Target, late endosomal/lysosomal adaptor and MAPK and MTOR activator 5 from Schistosomatidae: METKLLGNLSRVSSNPKVTAVQCIDSDGLCIASHGTVNDQTAGVLSSIYKHAAGIEESSESPVLIIEFESKSSILCEVYGVLTVVHKNQ

Starting nanobody (VHH): QVQLVESGGGMVQPGGSLRLSCAASGFTFSNYDMHWVRRAPGKGPEWVSTIDPKGYRPYYADSVKGRFTISRDNAKNTLYLQMNSLKPEDTALYYCAKDDNKYYFDLFEESYWGQGTQVTVSS

Numbering runs sequentially along each chain, not by an antibody scheme. Every structure and every effect on binding described here comes from computation, not experiment.

The site spans a target helix (N8, L9, R11, V12), a loop (N15 to V18) and largely nonpolar strands (I65, I74, C76, V78, V85). In the binder's CDR3, F108 lies between helix and strands, Y104 covers target V18, I74, V85 and K87, and N101, F105 and L107 pack nearby. Binder D33 and D99 form salt bridges with target K17, while binder W47, T50 and Y59 gather around target P16.

## Design 1

Binding is evaluated for N101D with L107W, and the pair is predicted to hurt it greatly. Binder N101 starts against target I65 and I74, and L107 against target V12. The variant has no reliable pose, so the effects of added charge and added bulk cannot be separated.

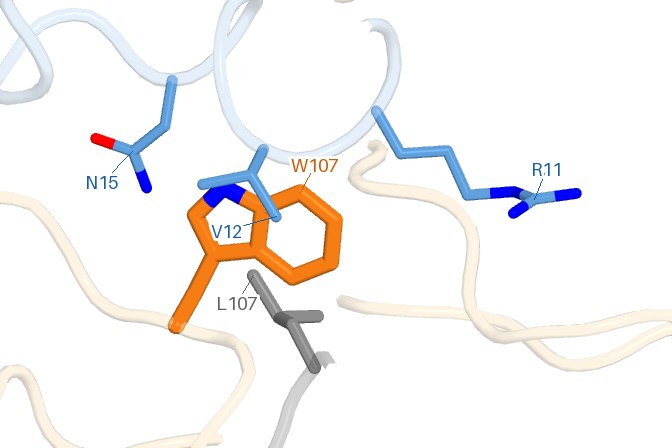
L107W overlaid on the earlier pose, with the old side chain gray, the new one orange and target R11, V12 and N15 blue. Dashes in these pictures mark polar contacts in a single prediction; the text goes by what most predictions agree on, which may be fewer bonds.

## Design 2

When Y59I and F108L are applied, modelled binding weakens sharply. Y59 in CDR2 rests on target P16, and F108 fills a hollow lined by target L9, V12, V21 and V85. The new contacts are unresolved. Both replacements stay hydrophobic, which suggests that ring shape or size matters at one position or both.

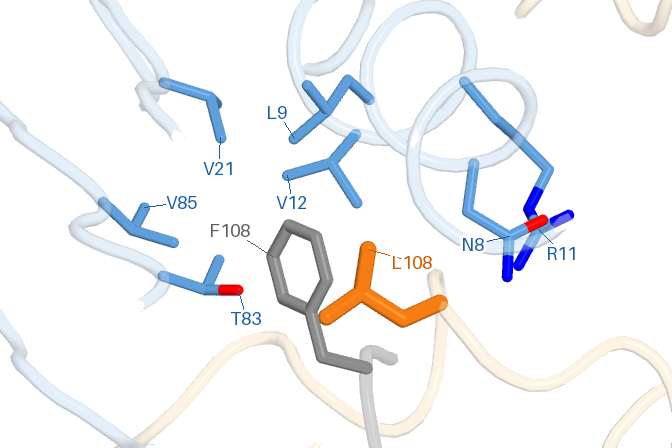
F108L among target N8, L9, V12, V21, T83 and V85.

## Design 3

Computed against the running best, D33Q, Y104R and F108Y are strongly negative for binding. Glutamine removes a charge paired with target K17, arginine brings a positive charge toward target K87, and tyrosine adds a hydroxyl to a mostly nonpolar hollow. Any could be costly, but no dependable pose shows which.

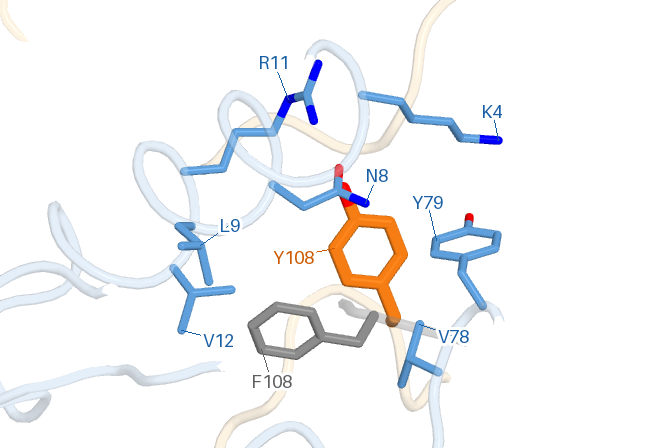
F108Y overlaid on the earlier pose, near target N8, L9, V12 and V78.

## Design 4

The variant with T50M, N101E and Y104E has much lower predicted affinity than the running best. T50 sits by target P16, while N101 and Y104 both touch target I74. The variant cannot be placed with confidence. Acids may be too costly to strip of water on this patch, especially when a ring is also lost.

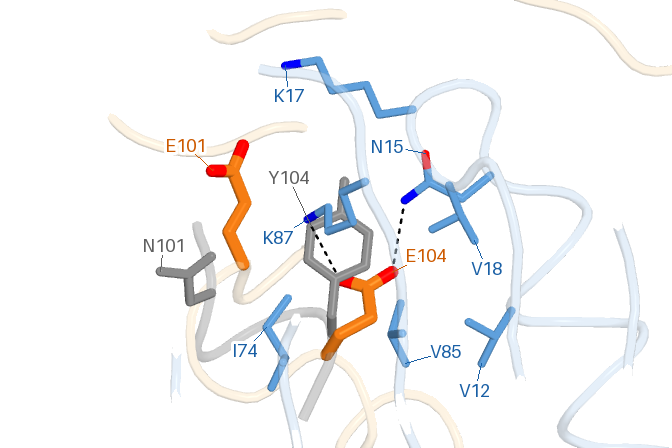
Y104E and N101E with target V18, I74, V85 and K87.

## Design 5

As a result of D33E, Y59S and D99E, expected affinity falls steeply. The acids that pair with target K17 keep their charge but lengthen, and serine removes the ring lying on target P16. No trustworthy pose emerges, so preserving charge appears insufficient in this combination.

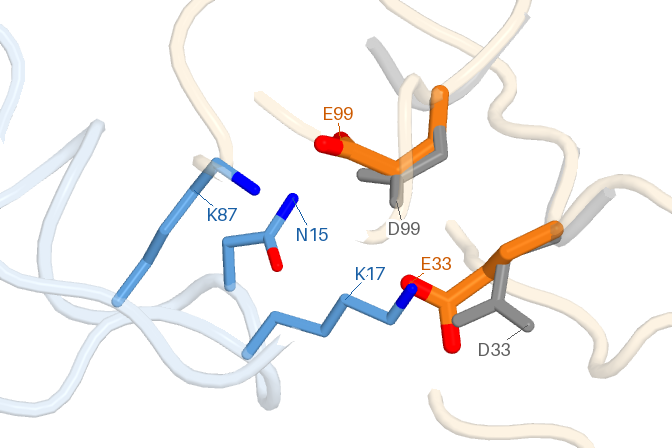
D33E and D99E overlaid on the earlier pose, with target N15, K17 and K87.

## Design 6

Against the target, the K102P, E110H and S111A variant is predicted to perform far worse than the running best. None of these CDR3 residues has a steady contact beforehand, and the new pose is uncertain, so contacts do not explain the loss. Proline may distort the loop.

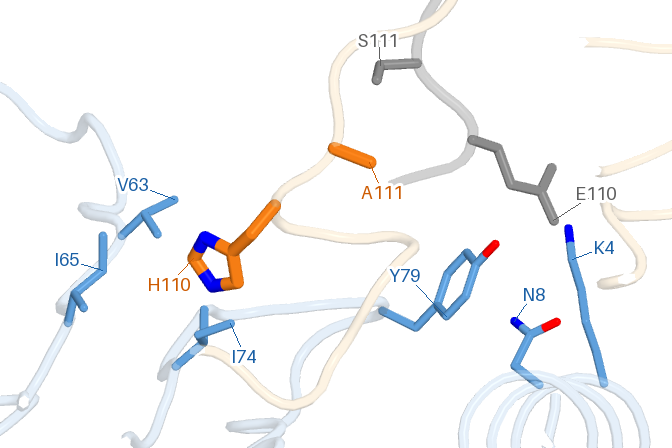
E110H and S111A overlaid on the earlier pose, with target K4, N8, V63 and Y79.

## Design 7

Evaluation of D99K, E109D and E110T predicts severe harm to binding. D99 pairs with target K17, whereas E109 only grazes target E77 and V78, and E110 has no steady partner. Charge reversal beside a lysine is a plausible cause, though it is not isolated and the variant's placement is unclear.

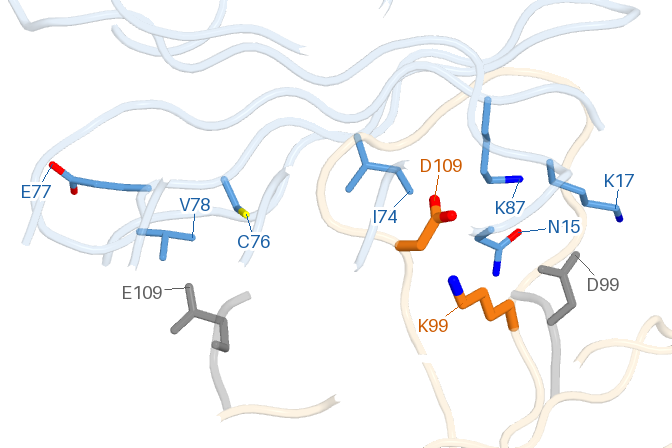
E109D and D99K overlaid on the earlier pose, with target K17, E77, V78 and K87.

## Design 8

With N101Y, Y104F and F108K applied, binding is expected to weaken. N101Y adds bulk by target I65, Y104F removes a hydroxyl, and F108K puts a charge where a ring meets target L9 and V12. The last looks the least compatible, but there is no reliable pose to check. The starting design remains the running best.

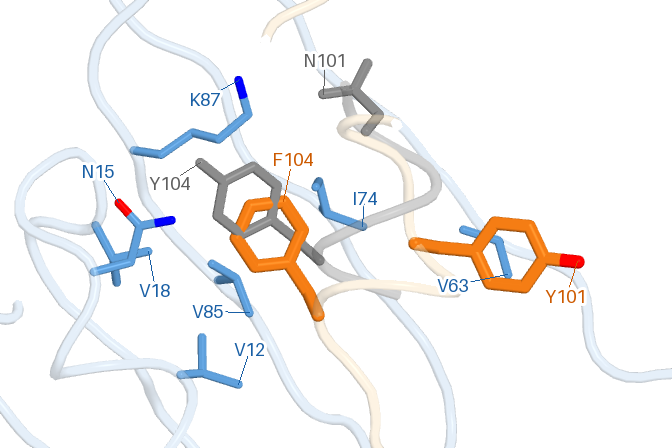
Y104F and N101Y with target V18, V63, I74, V85 and K87.

## Design 9

Computed against the running best, G55R, F105Y and L107W are positive for binding. Where L107 touches target V12, W107 also reaches target R11, plausibly because its broad ring covers more of the helix. Y105 keeps target C76 and trades target V63 for V78. Position 55 has no steady contact either way. Elsewhere, D99 gains a salt bridge to target K87, and Y104 reaches target V12.

L107W also appears in design 1, so its accompanying substitutions evidently matter. All three changes carry forward.

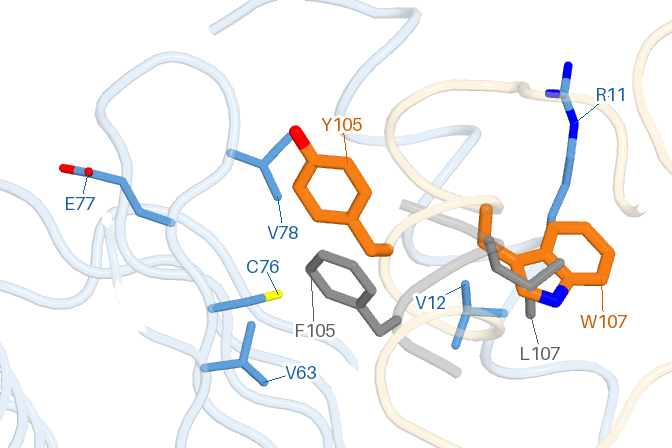
L107W and F105Y with target R11, V12, V63, C76 and V78.

## Design 10

For R55G, Y105F and W107P, modelled affinity is far lower than for the running best. This amounts to the starting sequence with proline at 107, and it has no convincing pose. Proline removes the ring covering target R11 and V12 and constrains the backbone, either of which could unsettle CDR3.

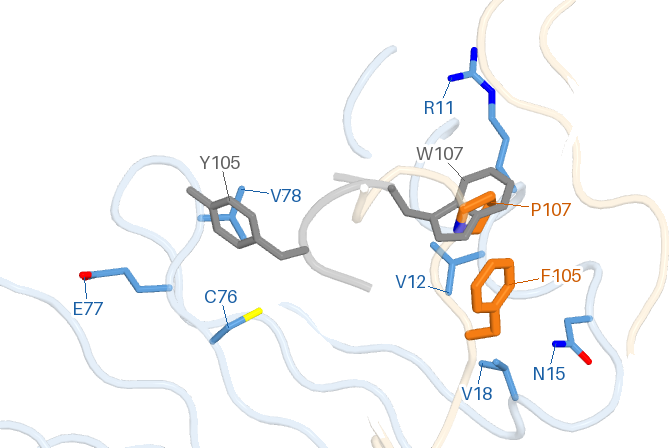
Y105F and W107P overlaid on the earlier pose, with target R11, V12, C76 and V78.

## Design 11

Following H35A, T50V and D52N, predicted affinity drops greatly. A35 loses a faint contact with target N15. V50 lacks the hydroxyl for threonine's hydrogen bond to that residue, and rests on target P16 and K17 instead. Position 52 goes from brushing target K17 to brushing target Q89.

The pose shifts: Y59 gains target N88 and Q89, but D99 loses its bridge to target K87, Y104 leaves target V12 and F108 leaves target L9. Changes outside CDR3 can apparently disturb its grip.

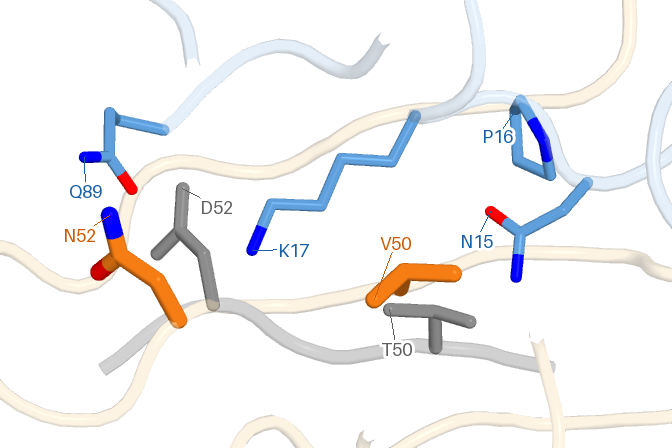
T50V and D52N with target N15, P16, K17 and Q89.

## Design 12

The Y59M, Y105I and F108L variant performs far worse than the running best in modelled binding. It removes rings from target P16 and K17, from target C76 and V78, and from the hollow between helix and strands. New contacts are uncertain, but as in design 2, aliphatic side chains seem to be poor stand-ins.

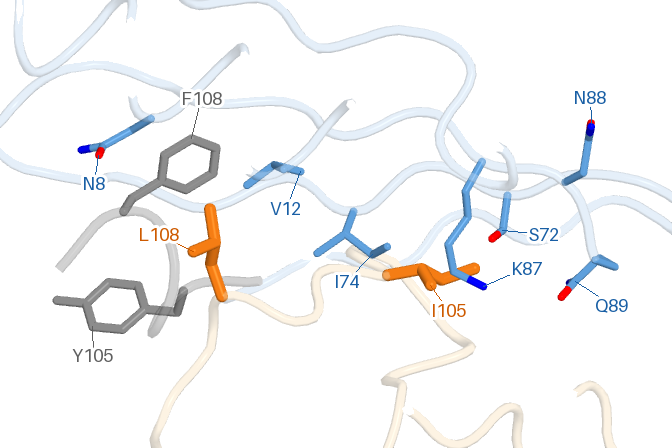
F108L and Y105I overlaid on the earlier pose, with target N8, V12, I74 and K87.

## Design 13

Binding is evaluated for D33G with Y104N and is predicted to suffer heavily. Glycine cannot keep the salt bridge to target K17, and asparagine is small and polar for a position spanning target V12, I74 and V85. Without a settled pose, either loss remains a candidate.

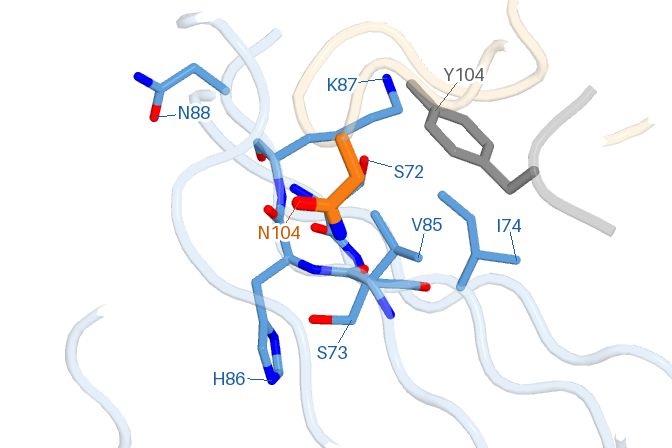
Y104N overlaid on the earlier pose, with target I74, V85 and K87.

## Design 14

When Y59D and Y104L are applied, binding is expected to weaken greatly. Y59 lies along target P16 and K17, and Y104 spans target V12 and the strands. The variant finds no dependable pose. An acid near target K17 and a hydrophobe at 104 apparently do not make up for the lost rings.

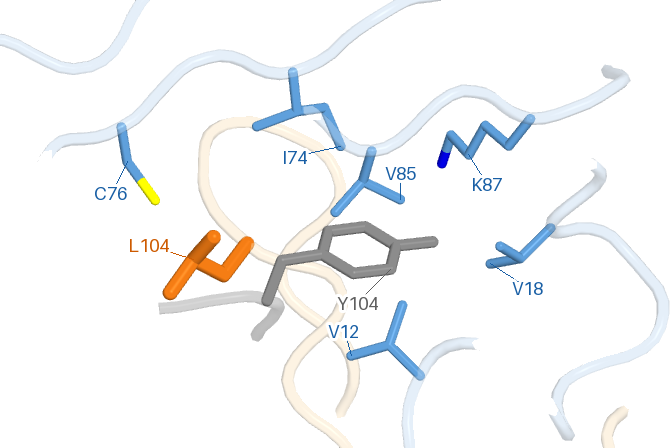
Y104L with target V12, V18, I74, V85 and K87.

## Design 15

The computed outcome of Y56G with N101D is positive for binding relative to the running best. Position 56 has no steady contact before or after, and D101 touches target V63 and I65 just as N101 does. E109 gains packing against target V78, while F108 loses target V21.

These small shifts do not explain the gain, though they show that D101, also present in design 1, can be accommodated. Both substitutions carry forward.

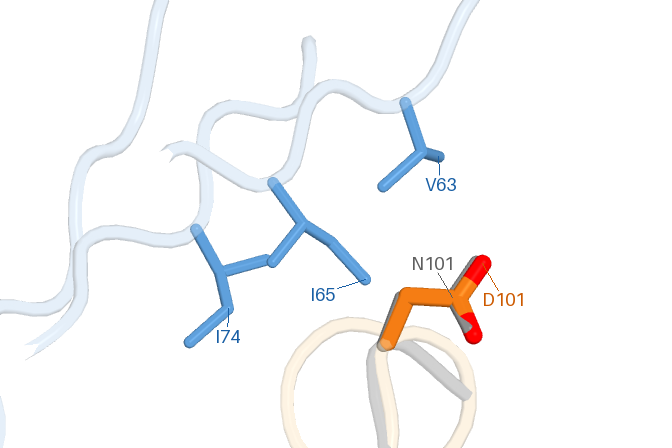
N101D with target V63, I65 and I74.

## Design 16

The variant with D52E, Y104W and E110D has higher predicted affinity than the running best. D52 only skims target K17, whereas the longer E52 forms a salt bridge with it. W104 keeps the tyrosine's partners and adds target V18. The shorter D110 gives up a hydrogen bond to target N8 and a salt bridge to target R11.

Meanwhile, P45 and W107 settle against target N8, W107 also hydrogen-bonding to its backbone, and T50 loses its bond to target N15. Added reach and ring area plausibly outweigh the losses. All three substitutions carry forward.

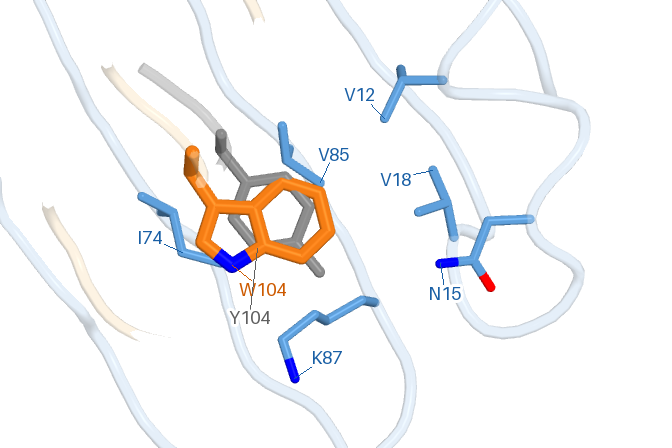
Y104W with target V12, V18, I74, V85 and K87.

## Design 17

As a result of E52D, W104Y and W107L, computed affinity decreases. D52 falls short of the bridge to target K17, and Y104 loses target V12. L107 keeps target V12 and makes a backbone hydrogen bond to target R11, but loses the tryptophan's packing and bonds at target N8. T50 regains its bond to target N15, while F108 loses target V85. The result supports the larger residues as a group.

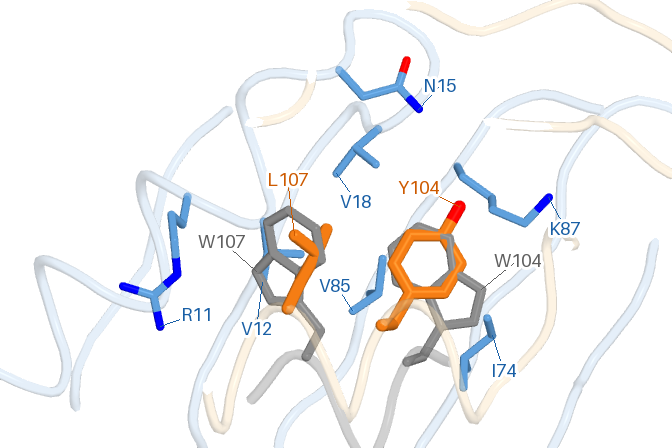
W104Y and W107L with target R11, V12, V18, I74 and V85.

## Design 18

Against the target, the W107L, E109Y and D110S variant is predicted to bind far worse than the running best. L107 retains only target V12. E109 lies against target V78 and hydrogen-bonds through its backbone to target Y79, but Y109 merely brushes target E77. Position 110 stays marginal, and P45 loses target N8. Loosening the loop on both sides of F108 may account for the large drop.

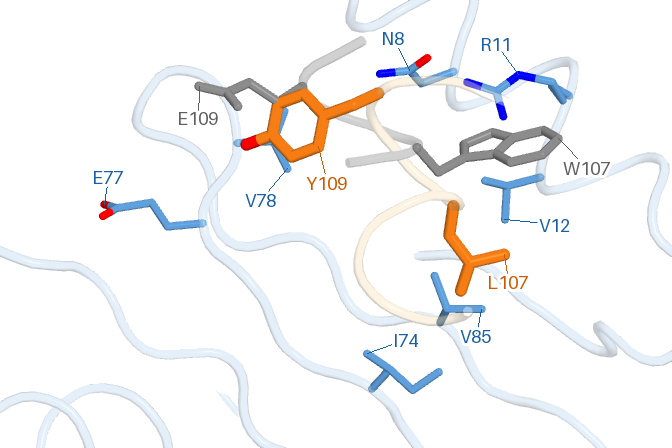
W107L and E109Y with target N8, R11, V12, E77 and V78.

## Overall result

Design 16 is the overall best, with a confidently modelled interface and far better predicted binding than the start. It carries D52E, G55R, Y56G, N101D, Y104W, F105Y, L107W and E110D.

Final sequence: QVQLVESGGGMVQPGGSLRLSCAASGFTFSNYDMHWVRRAPGKGPEWVSTIEPKRGRPYYADSVKGRFTISRDNAKNTLYLQMNSLKPEDTALYYCAKDDDKYWYDWFEDSYWGQGTQVTVSS

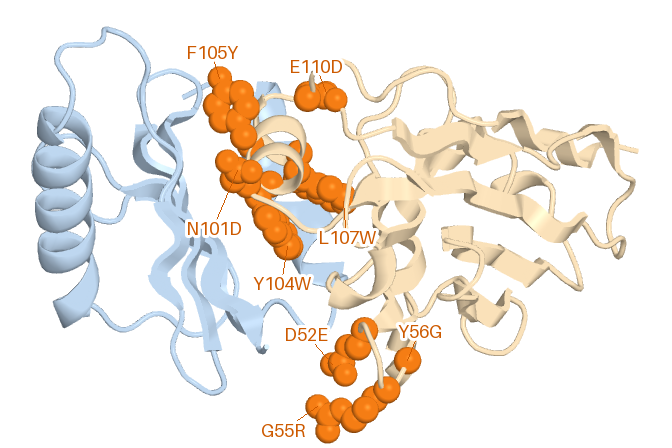
The final complex, with the target pale blue, the binder pale orange and side chains that differ from the start as orange spheres.

## What this target wants

The predictions favor an aromatic CDR3 spread across the helix and strands. Binder F108 sits among target L5, L9, V12, V78 and V85. W104 covers target V12, V18 and I74, W107 lies along target N8, R11 and V12, and Y105 meets target V63 and V78.

Around this core, they favor acids that reach the target's lysines: binder D33 and E52 for target K17, and binder D99 for target K87. Binder W47 and Y59 supply rings against target P16, and binder E109 holds the edge at target V78 and Y79.

The predictions disfavor combinations that put aliphatic, small polar or charged residues at binder 59, 104 or 108, remove the acids at 33 or 99, or introduce proline into CDR3. Every design changes several residues relative to the running best, so these preferences are inferences. N101D and L107W fare badly together on the starting sequence, yet both belong to the best design, so a substitution is best judged alongside the rest of its sequence.